The target, a retrotransposon gag domain-containing protein from Austropuccinia psidii MF-1, or possibly one domain of it: MSYSEKEALKQLPEASNWPKFSGSGEYDHMELIDYIDGLFIDVPSIPDYWITARLNTAFKGHASIWFTERKKFHGRRNWPWWKIQIFQKYSNGTWIYQKTMSFENAKYSVEKDP

The starting nanobody: QVKLEESGGGLVQAGGSLRLSCAASGSSISDYYMGWFRQAPGKEREFVADISPSGGITYYADSVKGRFTIYRDNYKNTVYLQMNSLKPEDTAVYYCNALSRYGLEDYWGQGTQVTVSS

The site is a loop of the target, Gly75, Arg76, Arg77 and Asn78, flanked by helices that contribute Tyr49, Ala53, Lys71 through His74, Pro80, Trp81 and Ile84. The nanobody meets it with all three CDRs and with framework residues Phe37 and Phe47. Numbering is sequential along each chain and follows no antibody scheme. All structures and binding effects here come from computation, not experiment. Each variant is made from, and compared with, the best design so far, called the parent; mutations are always in the binder.

The first variant is Asp50Gly/Gly103Ser. In CDR2, Asp50 forms a salt bridge with the target's Arg76 and hydrogen-bonds to its backbone; in CDR3, Gly103 makes a backbone hydrogen bond to the target's Asn78. The variant ranks far lower, and no reliable binding mode emerges. Glycine cannot replace the charge pair, and serine may restrict CDR3, but the two effects are not separated.

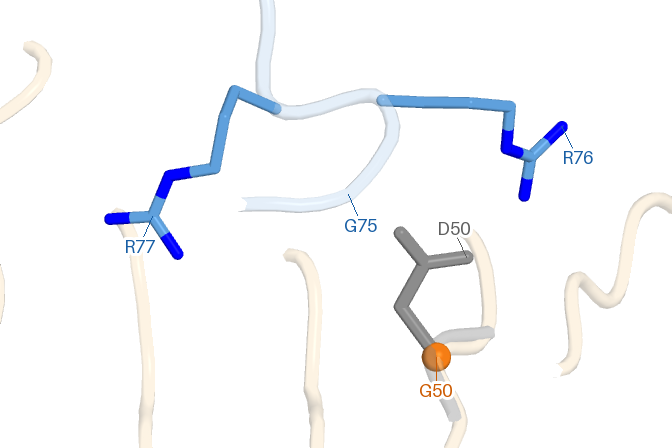
Asp50Gly laid onto the parent's pose near Gly75, Arg76 and Arg77, with the old side chain gray, the new residue orange and the target blue. Dashes in these pictures mark polar contacts in a single prediction; some don't hold up in repeat predictions, and the text doesn't count them.

Tyr102Asp replaces a CDR3 residue that only grazes the target's Pro80. This variant is superior by the score and becomes the parent. Asp102 also just grazes Pro80, but other contacts change: Leu99 gains target Trp81, the backbone hydrogen bond to Asn78 passes from Gly103 to Arg101, Ile57 loses its backbone bond to Arg76, and Leu104 leaves Pro80. The benefit may come from a resettled CDR3, or from added negative charge near a basic site.

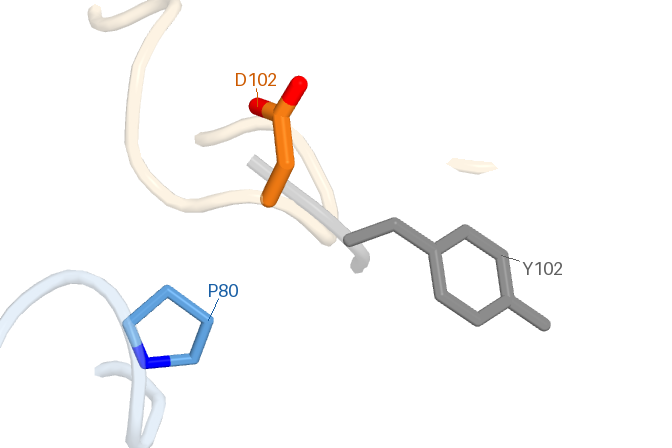
Tyr102Asp beside the target's Pro80.

Leu99Glu alters a CDR3 side chain lying against the target's Arg77, Asn78 and Trp81. By the model, the variant is far less likely to bind, and its placement is uncertain. Despite the nearby arginine, this spot probably needs nonpolar packing, and a carboxylate is costly to bury.

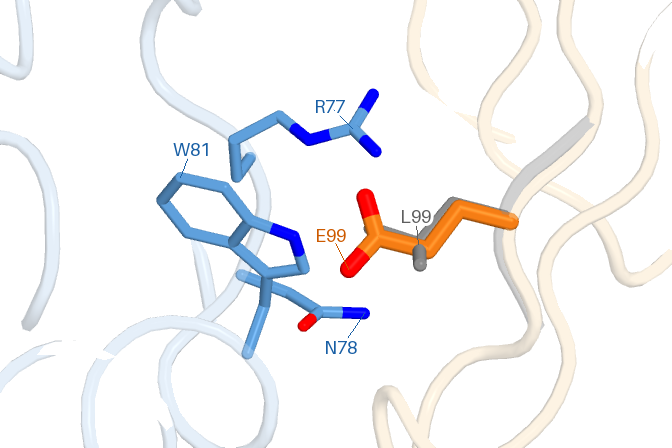
Leu99Glu laid onto the parent's pose among target Arg77, Asn78 and Trp81.

Tyr33Arg changes a CDR1 residue resting on the target's Asn78. It ranks far lower, with no dependable pose. A likely cause is repulsion between the new positive charge and the target's Arg76 and Arg77.

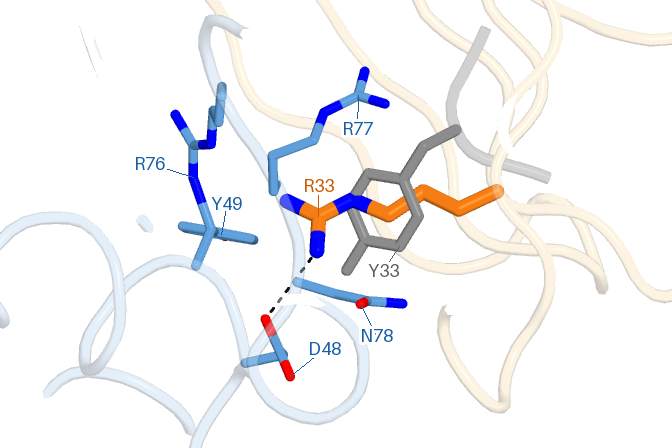
Tyr33Arg with target Asp48, Tyr49, Arg76, Arg77 and Asn78.

In Thr58Val/Ser100Arg, the old threonine barely reaches the target's Arg76, while the serine's backbone hydrogen-bonds to Asn78. The pair is inferior by the score. Val58 stays marginal, and Arg100 only brushes Asn78, without the hydrogen bond. That loss may explain the drop, though neither mutation is tested alone.

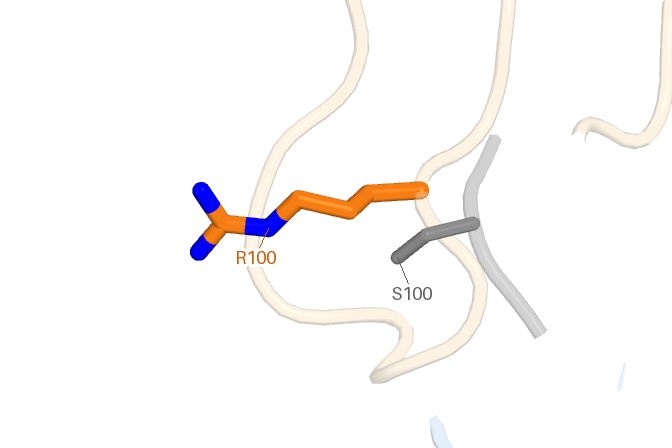
Ser100Arg, with no target residue near enough to draw.

Ser52Asn changes a CDR2 position that has no steady contact with the target. The variant ranks higher and is carried forward with Asp102. Asn52 makes no steady contact either, so the contacts do not explain the gain.

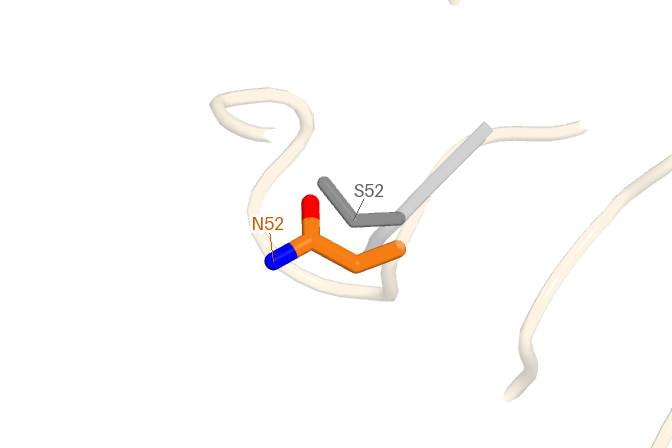
Ser52Asn, with no target residue within drawing range.

Asp50Trp/Asp106Tyr replaces the salt-bridge partners of the target's Arg76 and Arg77, respectively; Asp106 lies in CDR3. The model finds this variant far less likely to bind and cannot place it with confidence. Aromatic rings can stack on arginine, but here they apparently fail to make up for the lost charge pairs.

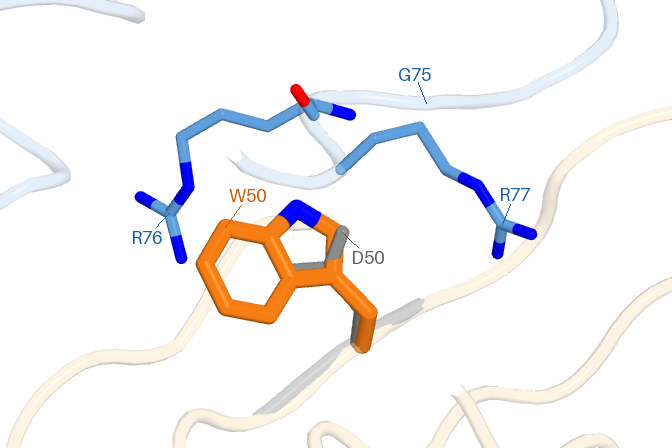
Asp50Trp laid onto the parent's pose by target Gly75, Arg76 and Arg77.

Asp50Tyr/Leu104Phe changes the aspartate holding the target's Arg76 and a CDR3 leucine packed against its Ile84. The result is far inferior by the score, without a trustworthy pose. Loss of the salt bridge is a plausible cause, although either new ring could also crowd the interface.

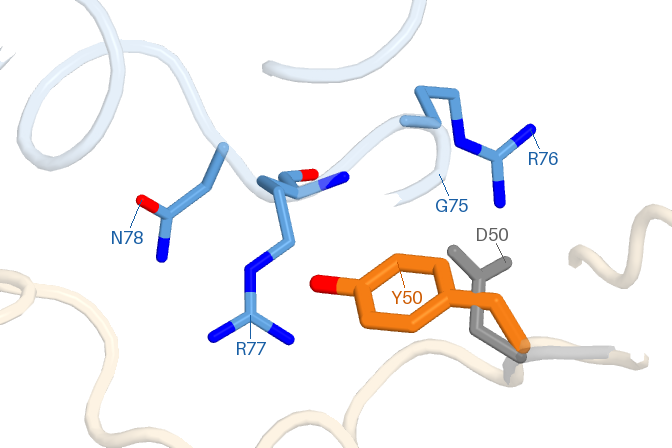
Asp50Tyr laid onto the parent's pose by target Gly75 through Asn78.

Asp50Ser/Ile57Tyr pairs another substitution at the Arg76 salt bridge with one at a CDR2 isoleucine that leans on the target's Tyr49. It ranks far lower, and no convincing complex forms. Serine is small and polar but uncharged, which suggests that hydrogen-bonding ability is not enough at position 50. The tyrosine's share cannot be read from this pair.

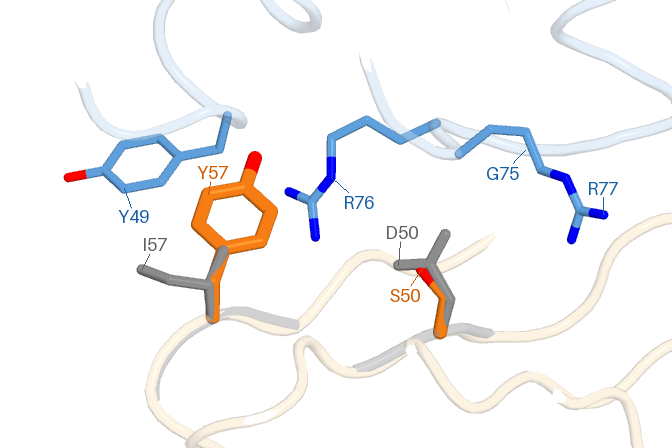
Asp50Ser/Ile57Tyr laid onto the parent's pose with target Tyr49, Gly75, Arg76 and Arg77.

Gly103Arg adds a side chain where the parent lightly touches the target's Asn78, Pro80, Trp81 and Ile84. The variant is less likely to bind, by the model. Arg103 makes a backbone hydrogen bond to target Asn78, Ile57 regains its bond to Arg76, Leu99 packs on Asn78 and Leu104 on Trp81. However, Tyr33 loses Asn78 and Leu99 loses Trp81. The new contacts apparently do not repay the disturbance to CDR3.

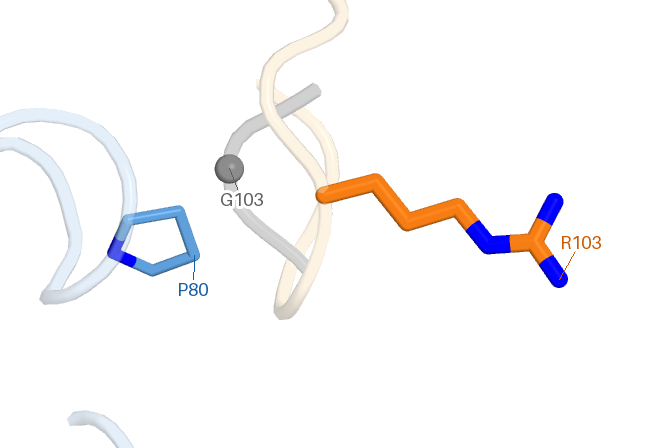
Gly103Arg near target Pro80, with the parent laid onto the new pose.

Gly103Ser puts a smaller side chain at the same lightly contacting position. It ranks far lower. The pose shifts, Ser103 has no steady contact, Leu99 again loses target Trp81, and Arg101 loses its backbone bond to Asn78. Since serine does more harm than arginine, bulk is a poor explanation; the loop may need a backbone shape that glycine adopts most easily. This mutation could by itself account for the first variant's fall.

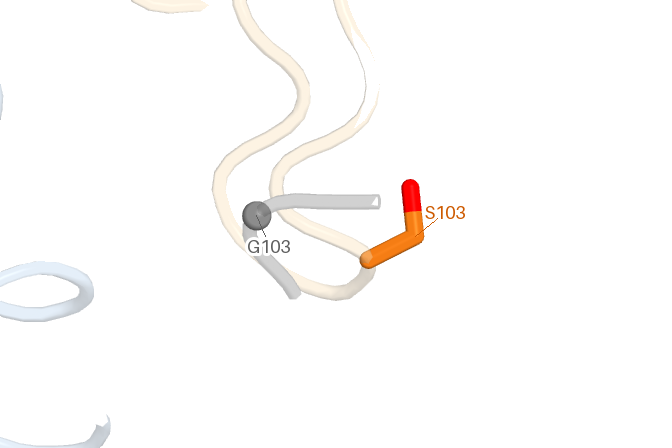
Gly103Ser, with the parent laid onto the new pose and no target residue close enough to show.

Asp106Ser replaces only the salt-bridge partner of the target's Arg77. By the score it is far inferior, and the pose becomes unreliable. With no added bulk to blame, the missing charge pair is the likely cause.

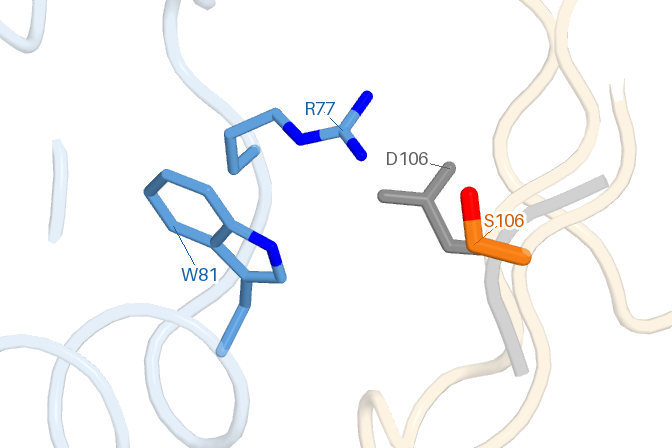
Asp106Ser laid onto the parent's pose beside target Arg77 and Trp81.

Tyr33Asp/Ile57Tyr changes residues that pack against the target's Asn78 and Tyr49, respectively. The model rates it more likely to bind, and it becomes the parent, retaining Asn52 and Asp102. Asp33 forms a salt bridge with target Arg76, while Tyr57 spreads across Tyr49, Ala53 and Arg76. Leu99 picks up Asn78, and Arg101 gives up its backbone bond there. Both the charge pair and the broader packing could help, and their shares are unknown. Tyrosine is evidently acceptable at 57 here, which points toward Asp50Ser as the trouble in the earlier pairing.

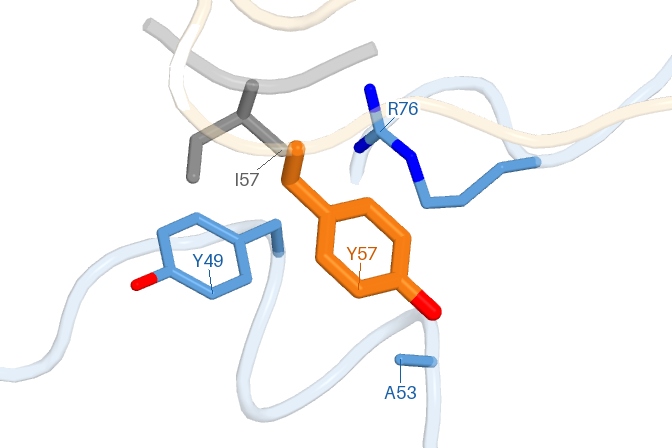
Ile57Tyr with target Tyr49, Ala53 and Arg76.

Gly103Trp/Asp106Tyr replaces the glycine that skims the target's Asn78, Pro80, Trp81 and Ile84, along with the aspartate paired with Arg77. The variant ranks far lower and has no well-defined pose. Each position has already suffered from a single substitution, so either change could be responsible.

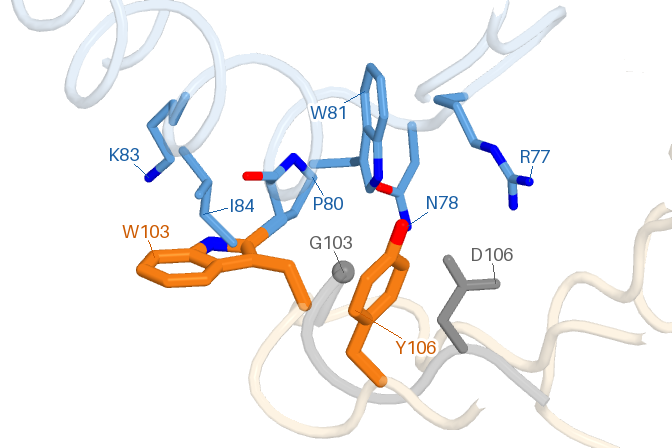
Gly103Trp/Asp106Tyr with target Arg77, Asn78, Pro80, Trp81, Lys83 and Ile84.

Asp50Ser/Arg101Asn changes the aspartate bonded to the target's Arg76 and a CDR3 arginine that now only brushes Asn78 and Pro80. It is far less likely to bind, by the model. In a shifted pose, Ser50 merely rests against target Arg76, Asn101 makes a backbone hydrogen bond to Lys71, and Tyr57 loses Ala53 and Arg76. Asp33 seems unable to stand in for Asp50, though the change at 101 may contribute.

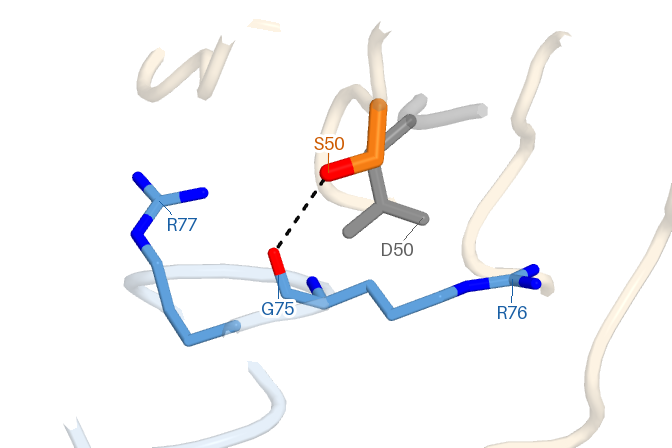
Asp50Ser by target Gly75, Arg76 and Arg77.

Tyr59Trp alters a CDR2 ring that lies across the target's Lys71, Gly75 and Arg76. This variant is inferior by the score. Trp59 keeps only Arg76, and Asp33 trades its salt bridge for a hydrogen bond to target Asn78, while Leu104 packs on Ile84. The larger ring probably fits this stretch less well and disturbs the arrangement around Arg76.

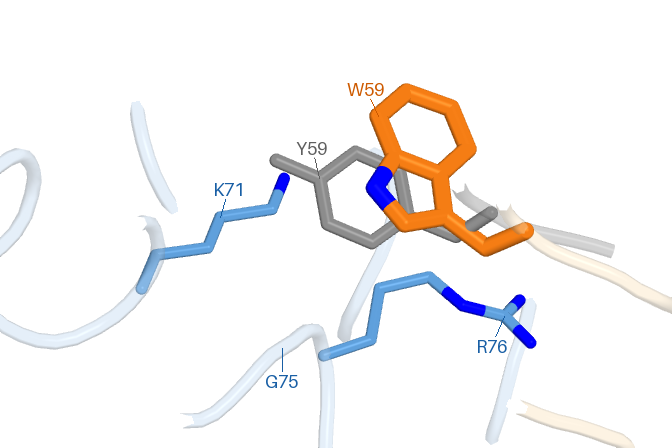
Tyr59Trp with target Lys71, Gly75 and Arg76.

Leu104Ile changes a residue that, in this parent, scarcely reaches the target's Ile84. It ranks about level, and the parent is kept. Ile104 makes the same faint contact, as might be expected for similar side chains at the rim of the interface.

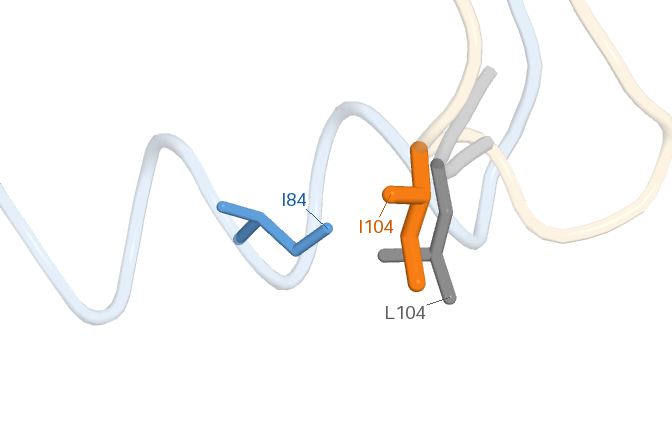
Leu104Ile beside the target's Ile84.

The best design is Tyr33Asp/Ser52Asn/Ile57Tyr/Tyr102Asp, which ranks far higher than the start and has a confidently predicted interface: QVKLEESGGGLVQAGGSLRLSCAASGSSISDYDMGWFRQAPGKEREFVADINPSGGYTYYADSVKGRFTIYRDNYKNTVYLQMNSLKPEDTAVYYCNALSRDGLEDYWGQGTQVTVSS

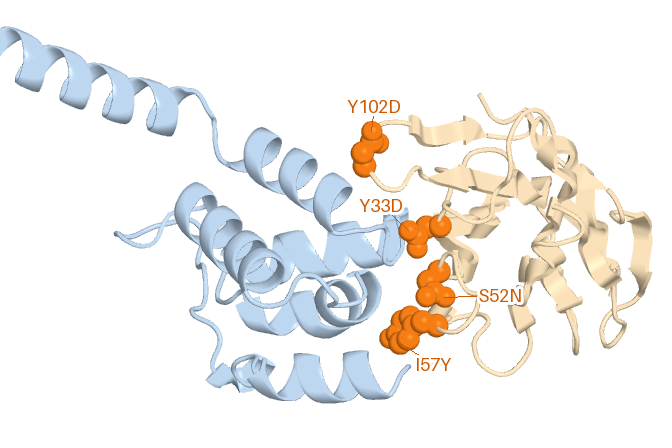
The whole final complex, target pale blue and binder pale orange, with side chains that differ from the start as orange spheres.

The predictions favor a binder that meets the target's Arg76 and Arg77 with acidic side chains. Asp50 and Asp33 pair with Arg76, while Asp106 pairs with Arg77, supported by a hydrogen bond from Asn97. The evidence is most direct for Asp106; every variant lacking Asp50 falls sharply, but each also carries another mutation.

Around these charges, the model favors nonpolar and aromatic packing: Leu99 against target Arg77, Asn78 and Trp81, Tyr57 over Tyr49, Ala53 and Arg76, and Tyr59 along Lys71, Gly75 and Arg76. Framework Phe37 and Phe47, never varied, cover the target's Phe73 to Gly75, and the backbone of Ser100 holds Asn78. Position 103 does best as glycine, and 104 accepts leucine or isoleucine. Asn52 and Asp102 are favored despite little or no direct contact. The changes to avoid, by these predictions, are removing the acid at 50 or 106, placing a positive charge at 33 or a negative one at 99, enlarging the ring at 59, and adding a side chain at 103.